User: The target is a cupin from an unclassified Pseudofrankia, possibly a single domain of it: MNVRRVLIGTSPGGESVVISDEVAPRSHDFVHTPGSGYAIVWDSPAELQLPFDGVDRSLEVDTFFPLPGETRFLAMTIPPDALSSSADFDAAAAAAEAAQYTPGAAAIFEADNPGMHATPTIDYSIVFDGEVWLALPSGEEVHLTRGDVVVLQGARHAWRNKSDRPATMYGVMIGAHK

The starting design is a 70-residue minibinder: GRRRRTREEREEEIERLEELLFAIPFFAAYIIFQAEENGGDDEHVERNLKQLEDAADDAREELEEVREEQ

Predicted structure:
Amino acid sequence: MNVRRVLIGTSPGGESVVISDEVAPRSHDFVHTPGSGYAIVWDSPAELQLPFDGVDRSLEVDTFFPLPGETRFLAMTIPPDALSSSADFDAAAAAAEAAQYTPGAAAIFEADNPGMHATPTIDYSIVFDGEVWLALPSGEEVHLTRGDVVVLQGARHAWRNKSDRPATMYGVMIGAHK
Amino acid sequence: GRRRRTREEREEEIERLEELLFAIPFFAAYIIFQAEENGGDDEHVERNLKQLEDAADDAREELEEVREEQ
């Protein structure tokens, strides 16, 4: 997905300036899971300092999800659930691509409950486009459309897309201590 | 053997293979779950599960080889 990121900072003279105006550089559209993609739009460290030190931490983080105290701004596309039923879906290639581009993510997902996971984070999310279903371990689902918001507080959940097109979500994940 | 990996190259390759071995069960469960929920072509499901099994076997063999270089 192409997320235009406008980065604002303060010049040495104390004026507000555009530091960059570009597609978010830490992003990937999955070839083997079409309609899946992400951008790590930004990462802020646990200890915040101003003025901005000029470091784009989205390019430096080694894990997909934030560490304790970090704030991670994410955009994600979620493909239709039926993607795996398409005749040309190659699950082995999809797994290899996921391993390469989302390090640390696979380990948090439950082995016998597809997509179900919990992170030690507080998440503020909004549906930007399309539709998603937030699935809970009880079997309850919450249907969400454009403009709907979700707050997650370390709870087990899965995102489903029962529609026929990709959905887009934006969110901020805040790393918590257990 | 042939060309030896550096320590950094070995550590990177181990991480890649371990991430792959974590991802494979996720996609296997995803395929099975979606086939049960929406109906699926049994040949398509069996083909993908076989390919995932083969990928896991290959990854385990390669991981053993990389670790023996230590």

Where do they meet?

Expert: The binder's first helix lays Leu20, Phe22, Phe26, Phe27 and Ile31 across an alanine-rich target surface that includes Phe89 and Phe109, then reaches a polar edge around target Asp81 and Arg160. From the second helix, His44, Arg47 and Asn48 hydrogen-bond to the target backbone between Ser84 and Ala91. All structures and outcomes here are computed, with none tested experimentally.

User: Is the Glu19Asp + Tyr30Arg + Ile32Gly variant a stronger binder?

Expert: No, it is predicted to bind about as well, so the starting design remains the incumbent. In the first helix, the shorter Asp19 keeps the hydrogen bond to the backbone of target Gly104 but loses Pro103. Arg30 gives up tyrosine's bond to the backbone of target Asp81, and position 32 has no lasting contact either way.

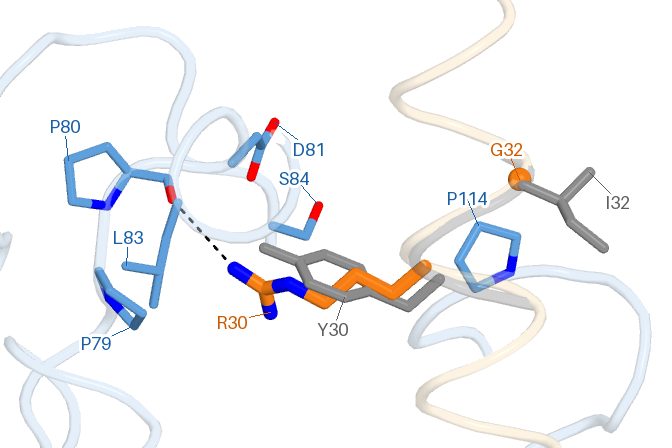
Tyr30Arg + Ile32Gly near target Asp81, Ser84 and Pro114, with old side chains gray, new ones orange and target residues blue. In every panel, a dashed line is a polar contact in that particular model; only those that persist from model to model count as bonds in the text.

User: Is Ala29Tyr + Gly39Leu + Arg47Gly predicted to bind more strongly?

Expert: No, it appears to bind more weakly. Binder position 29 trades target Pro114 for Ala111, loop residue Leu39 finds no steady partner, and Gly47 loses arginine's hydrogen bond to the backbone of target Ala87. Glycine may also loosen the second helix.

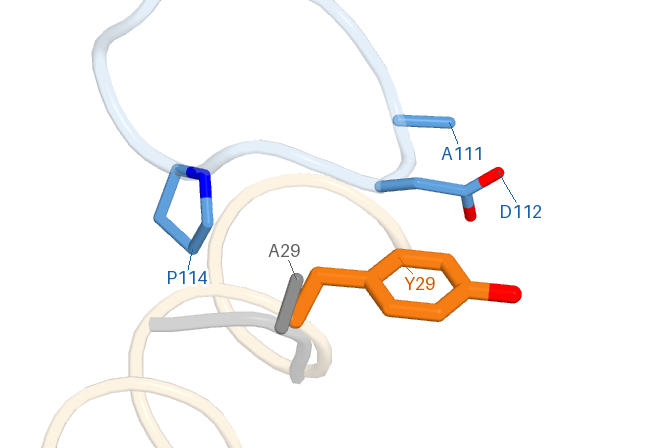
Ala29Tyr with target Ala111, Asp112 and Pro114.

User: Determine whether binding rises after Gln51Phe + Leu52Lys.

Expert: No, predicted binding falls sharply. In the second helix, Leu52 rests against target Ala91 and Ala92, while Gln51 only grazes the surface. The variant cannot be placed reliably. A charge against those methyl groups may be costly, but this trial cannot separate the edits.

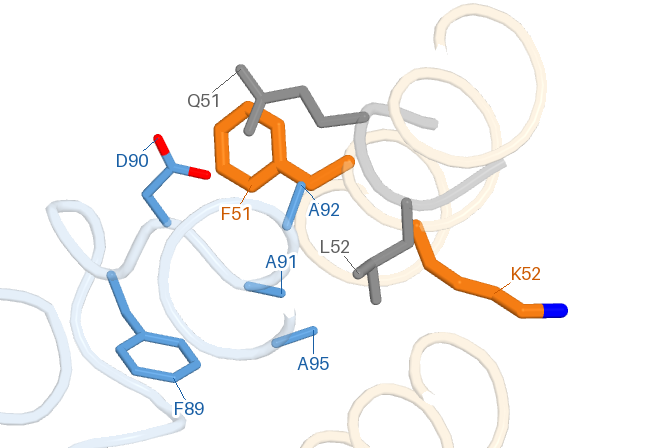
Gln51Phe + Leu52Lys with target Asp90, Ala91 and Ala92.

User: Would Phe33Tyr + Asn38Tyr be a gain or a loss?

Expert: A predicted gain, and this becomes the incumbent. Tyr33 keeps phenylalanine's contacts with target Pro114 and Arg160. At the end of the first helix, where Asn38 has no steady partner, Tyr38 lies against target Asp81 and Ala82 and hydrogen-bonds to Asp81. That added reach plausibly helps, though neither edit is tested alone.

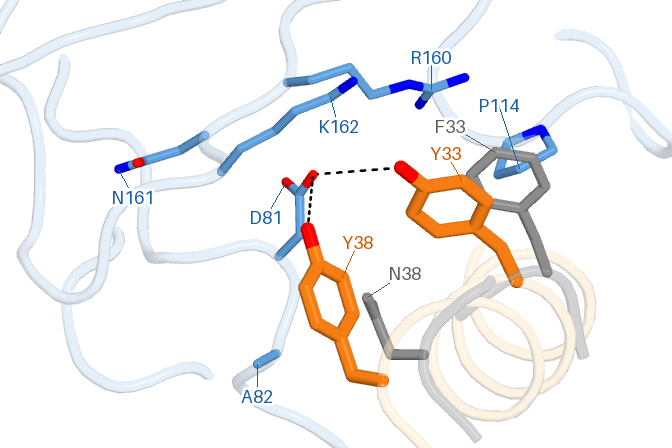
Phe33Tyr + Asn38Tyr with target Asp81, Ala82, Pro114 and Arg160.

User: Is Leu20Glu + Gly39Thr + Leu52Val likely to be harmful?

Expert: Yes, likely very harmful, and no dependable arrangement emerges. In the incumbent, Leu20 covers target Ala95 and Ala96, Leu52 covers Ala91 and Ala92, and Gly39 brushes Ser85. Charging one leucine site and shortening the other may spoil the nonpolar fit, while threonine may constrain the loop.

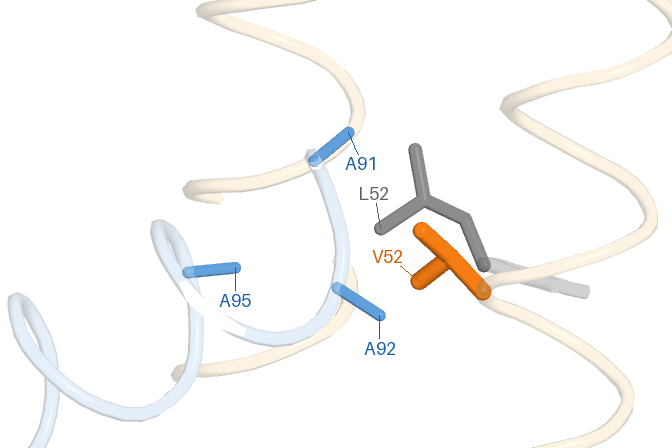
Leu52Val with target Ala91, Ala92 and Ala95.

User: Is the Phe26Asp + Leu52Met variant a stronger binder?

Expert: No, it is predicted to be weaker. The partners stay the same: target Phe109 for binder position 26, and Ala91 and Ala92 for position 52. The contacts alone don't explain the loss, but a small, charged aspartate is probably a poor substitute for an aromatic ring beside Phe109.

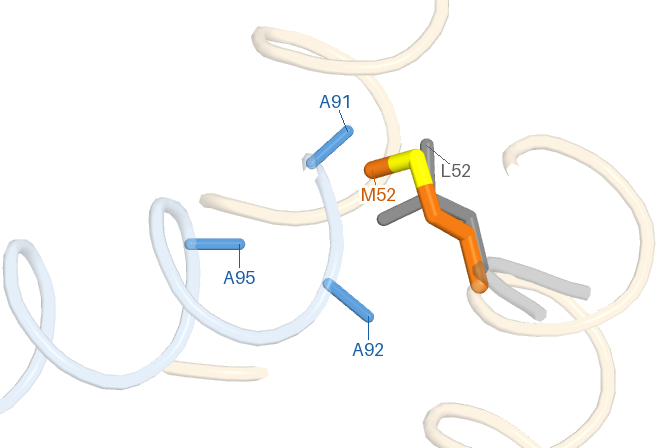
Leu52Met with target Ala91, Ala92 and Ala95.

User: Is Tyr30Glu predicted to bind the target more strongly?

Expert: Yes, it appears to, and it becomes the incumbent. Tyr30, which by now leans on target Pro114, gives way to a glutamate that hydrogen-bonds to the backbone of target Gly115 and forms a salt bridge with Arg160. These polar contacts may help, as may replacing a bulky ring with a slimmer, flexible chain.

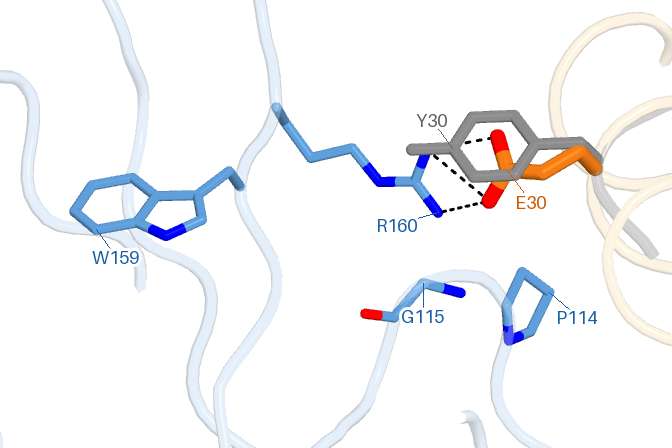
Tyr30Glu with target Pro114, Gly115 and Arg160.

User: Does binding rise after Glu19Arg + Glu30Arg + Tyr38Leu?

Expert: No, it falls steeply in the prediction. Arg19 still meets target Ala99 and Pro103 but loses the bond to Gly104. Arg30 leaves target Gly115 and Arg160 for Ser84 and the Pro80 backbone. Leu38 retains packing but has no hydroxyl for target Asp81. These polar losses probably add up.

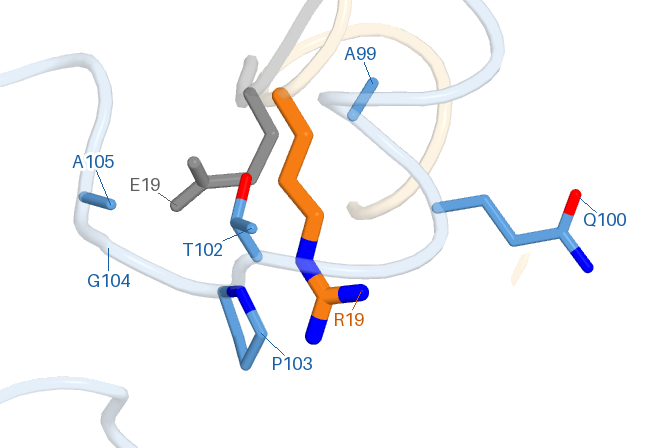
Glu19Arg with target Ala99, Pro103 and Gly104.

User: Would Glu19Tyr + Tyr38Lys be a gain or a loss?

Expert: A predicted loss. Tyr19 leaves the patch around target Gly104 and only skims Asn113, Pro114 and Arg160, while Lys38 loses tyrosine's hold on target Asp81 and Ala82. Binder Glu30 and Gln34 also lose hydrogen bonds, suggesting a wider disturbance.

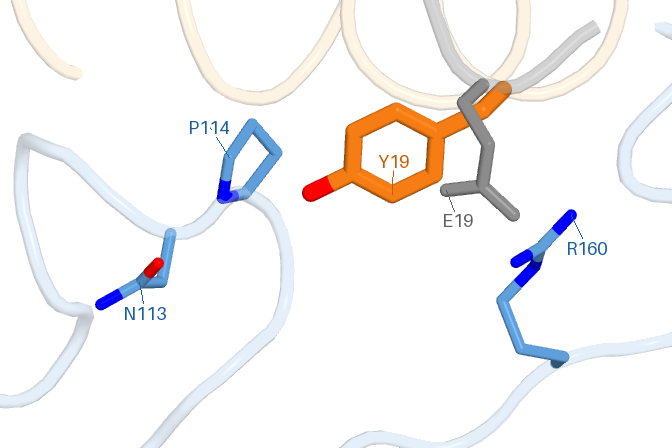
Glu19Tyr with target Asn113, Pro114 and Arg160, the old binder laid onto the new pose.

User: Is Tyr38Met + Gly39Val + Arg47Ala likely to harm binding?

Expert: Yes, severe harm is expected, and the binder's placement becomes uncertain. In the incumbent, Tyr38 bonds to target Asp81, the Gly39 backbone bonds to target Ser85, and Arg47 hardly reaches Ala87. Methionine lacks the hydroxyl, and branched valine may resist a turn that glycine allows.

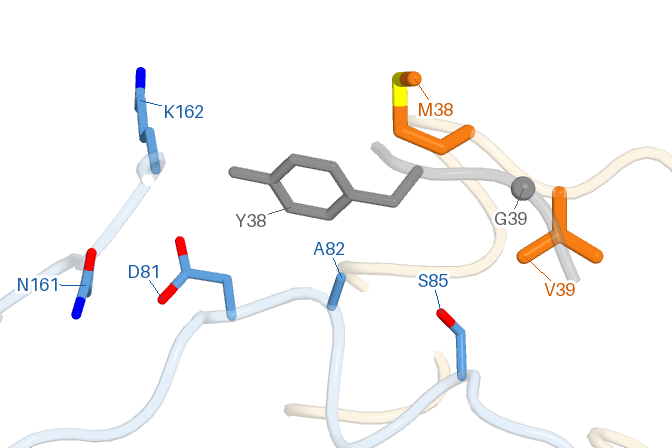
Tyr38Met + Gly39Val with target Asp81, Ala82 and Ser85.

User: Does Glu30Arg alone make a stronger binder?

Expert: No, the modelled binder is weaker. The links to target Gly115 and Arg160 vanish, leaving a glancing contact with Pro114. A positive side chain is probably unwelcome beside the positive Arg160.

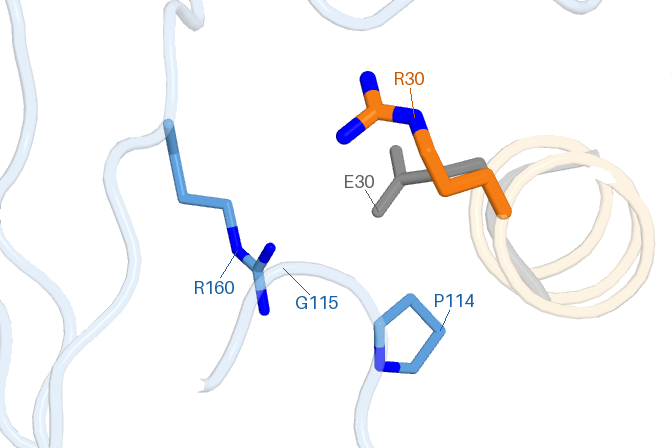
Glu30Arg with target Pro114, Gly115 and Arg160.

User: Is Gln34Ala + His44Asn + Gln51Asp predicted to bind more strongly?

Expert: Yes, it appears stronger and becomes the incumbent. Ala34 gives up glutamine's hydrogen bonds to target Asp81, Leu83 and Ser84 but still touches Ser84. Asn44 preserves histidine's bonds to the backbone of target Ser86, Ala87 and Phe89, and position 51 stays peripheral. Binder Ile31, Tyr33 and Tyr38 gain packing against target Ser84, Asp81 and Lys162, respectively. Smaller side chains may let their neighbours settle closer, though no single edit can take the credit.

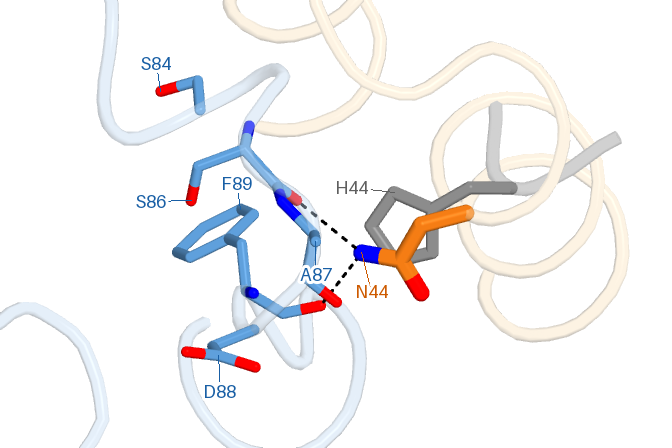
His44Asn with target Ser86, Ala87 and Phe89.

User: Determine whether binding rises after Phe22Asp + Glu30Asp.

Expert: No, computed binding drops greatly, with no trustworthy pose. Asp22 puts a charge where phenylalanine covers target Ala106 and Ala107. Asp30 keeps glutamate's charge but has less reach toward target Gly115 and Arg160. Losing the nonpolar cover is a plausible cause, though it is not isolated.

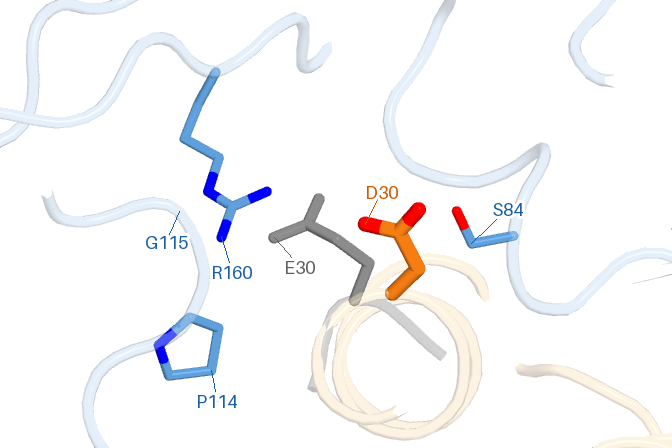
Glu30Asp with target Gly115 and Arg160, the variant laid onto the earlier design's pose.

User: Would Ile24Leu + Tyr38Asn + Asp51Gly be a gain or a loss?

Expert: A loss, by prediction. Leu24 makes fuller contact with target Ala95, but the shorter Asn38 keeps only Ala82, losing Asp81 and Lys162. Binder Gly39 and Asp41 also lose their backbone bonds to target Ser85. Gly51 remains marginal to the interface but may destabilize its helix.

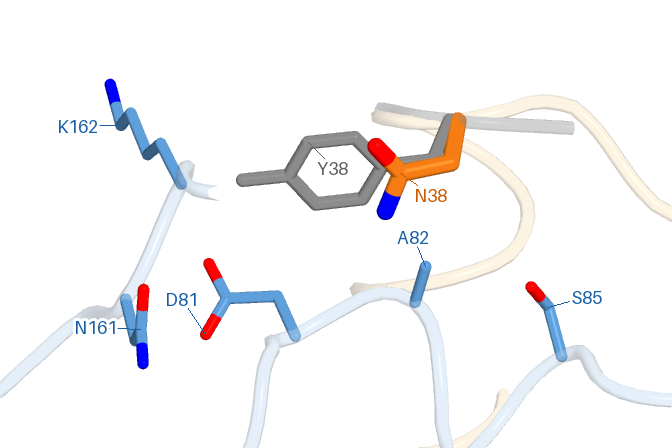
Tyr38Asn with target Asp81, Ala82, Ser85 and Lys162.

User: Is Tyr33Gln + Asn44Tyr likely to be harmful?

Expert: Yes, the prediction is weaker binding. Gln33 keeps target Pro114 and hydrogen-bonds to Arg160 but loses Asp81. Tyr44 touches target Ala87 without asparagine's backbone bonds, and binder Tyr38 loses its bond to Asp81. Tyrosine may be too large to sit well against this target loop.

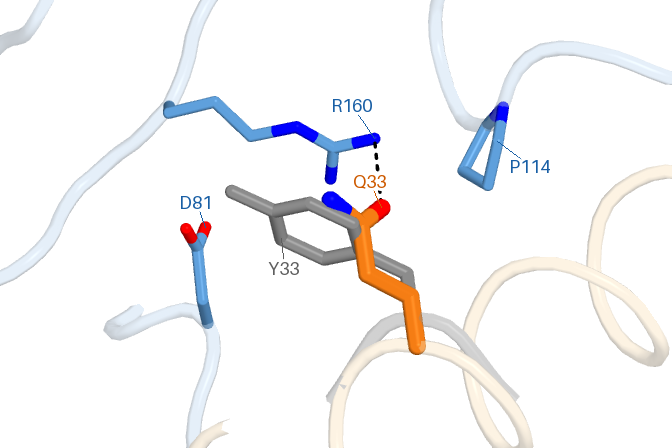
Tyr33Gln with target Asp81, Pro114 and Arg160.

User: Is the Glu30Met variant a stronger binder?

Expert: No, it is expected to bind about as well, so the incumbent keeps Glu30. Methionine exchanges the polar links to target Gly115 and Arg160 for packing against Pro114. The salt bridge therefore seems replaceable by a flexible nonpolar contact.

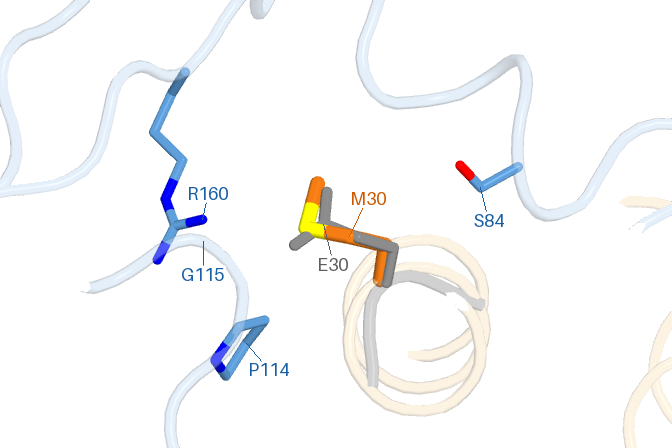
Glu30Met with target Pro114, Gly115 and Arg160.

User: Is Glu19Asp + Tyr33Phe + Leu52Asn predicted to bind more strongly?

Expert: No, it appears far weaker, and it docks differently. Asp19 moves from the target's Gly104 patch to a salt bridge with Arg160, Phe33 moves from around target Pro114 to Ala106 and Ala107, and Asn52 scarcely reaches leucine's partner, Ala91. Asp19 and Phe33 are tolerated in earlier designs, which casts suspicion on Leu52Asn without isolating it.

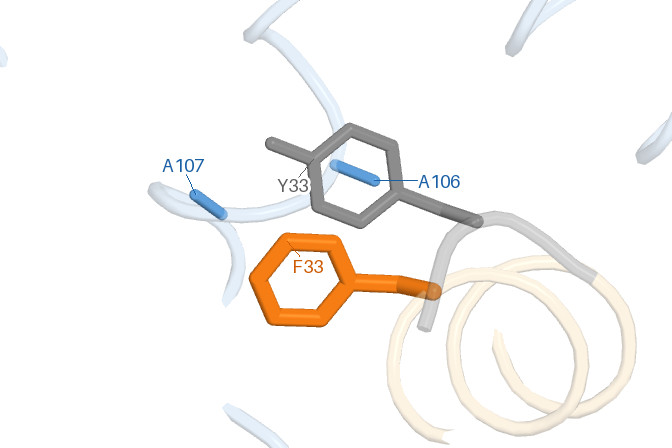
Tyr33Phe with target Ala106 and Ala107, the old binder laid onto the new pose.

User: Does binding rise after Ala34Met?

Expert: No, it is predicted to fall. Met34 contacts target Asp81 instead of Ser84, while binder Ile31, Tyr33 and Tyr38 lose their respective packing against target Ser84, Asp81 and Lys162. Contacts gained elsewhere apparently don't compensate, suggesting that bulk here keeps the neighbours off the surface.

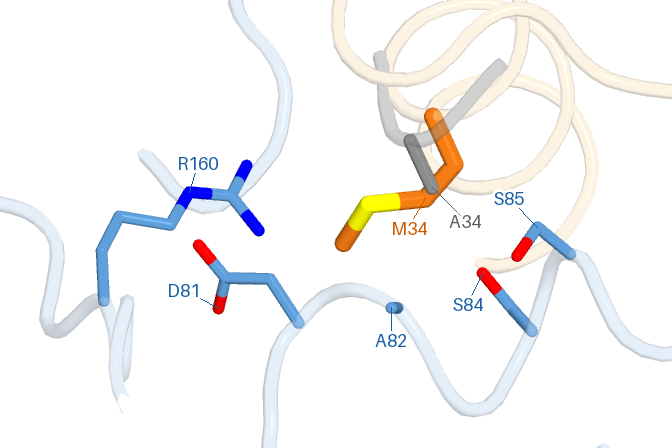
Ala34Met with target Asp81, Ala82 and Ser84.

User: Which design is best overall?

Expert: The incumbent carrying Tyr30Glu + Phe33Tyr + Gln34Ala + Asn38Tyr + His44Asn + Gln51Asp. It is predicted to bind far better than the start, with a confidently modelled interface.

Its sequence is: GRRRRTREEREEEIERLEELLFAIPFFAAEIIYAAEEYGGDDENVERNLKDLEDAADDAREELEEVREEQ

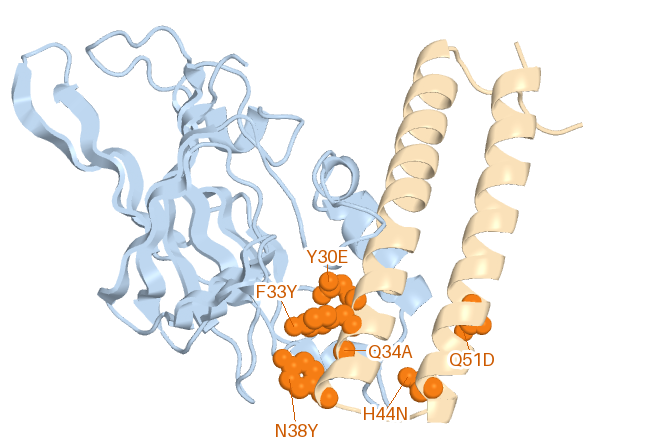
The final complex, with the target pale blue, the binder pale orange and side chains that differ from the start as orange spheres.

User: What does this target want from a binder?

Expert: The predictions favor nonpolar cover for its alanine-rich face, supplied by binder Leu20, Phe22, Phe26, Phe27, Ile31 and Leu52. Every trial that puts a charge at 20, 22, 26 or 52 fares worse, though always alongside other edits. Positions 27 and 31 are untested.

Around that core, they favor hydrogen bonds to the target's backbone: an acidic residue at binder position 19 for target Gly104, and compact polar side chains such as Asn44 and the unvaried Asn48 for target Ser86 through Ala91. Glycine at 39 appears to suit the turn beside target Ser85.

At the polar edge, they favor an aromatic ring at binder position 33, tyrosine at 38 to reach target Asp81, a small residue at 34, and glutamate or methionine at 30. The clearest things to avoid, each supported by a single edit, are arginine at 30 and methionine's bulk at 34.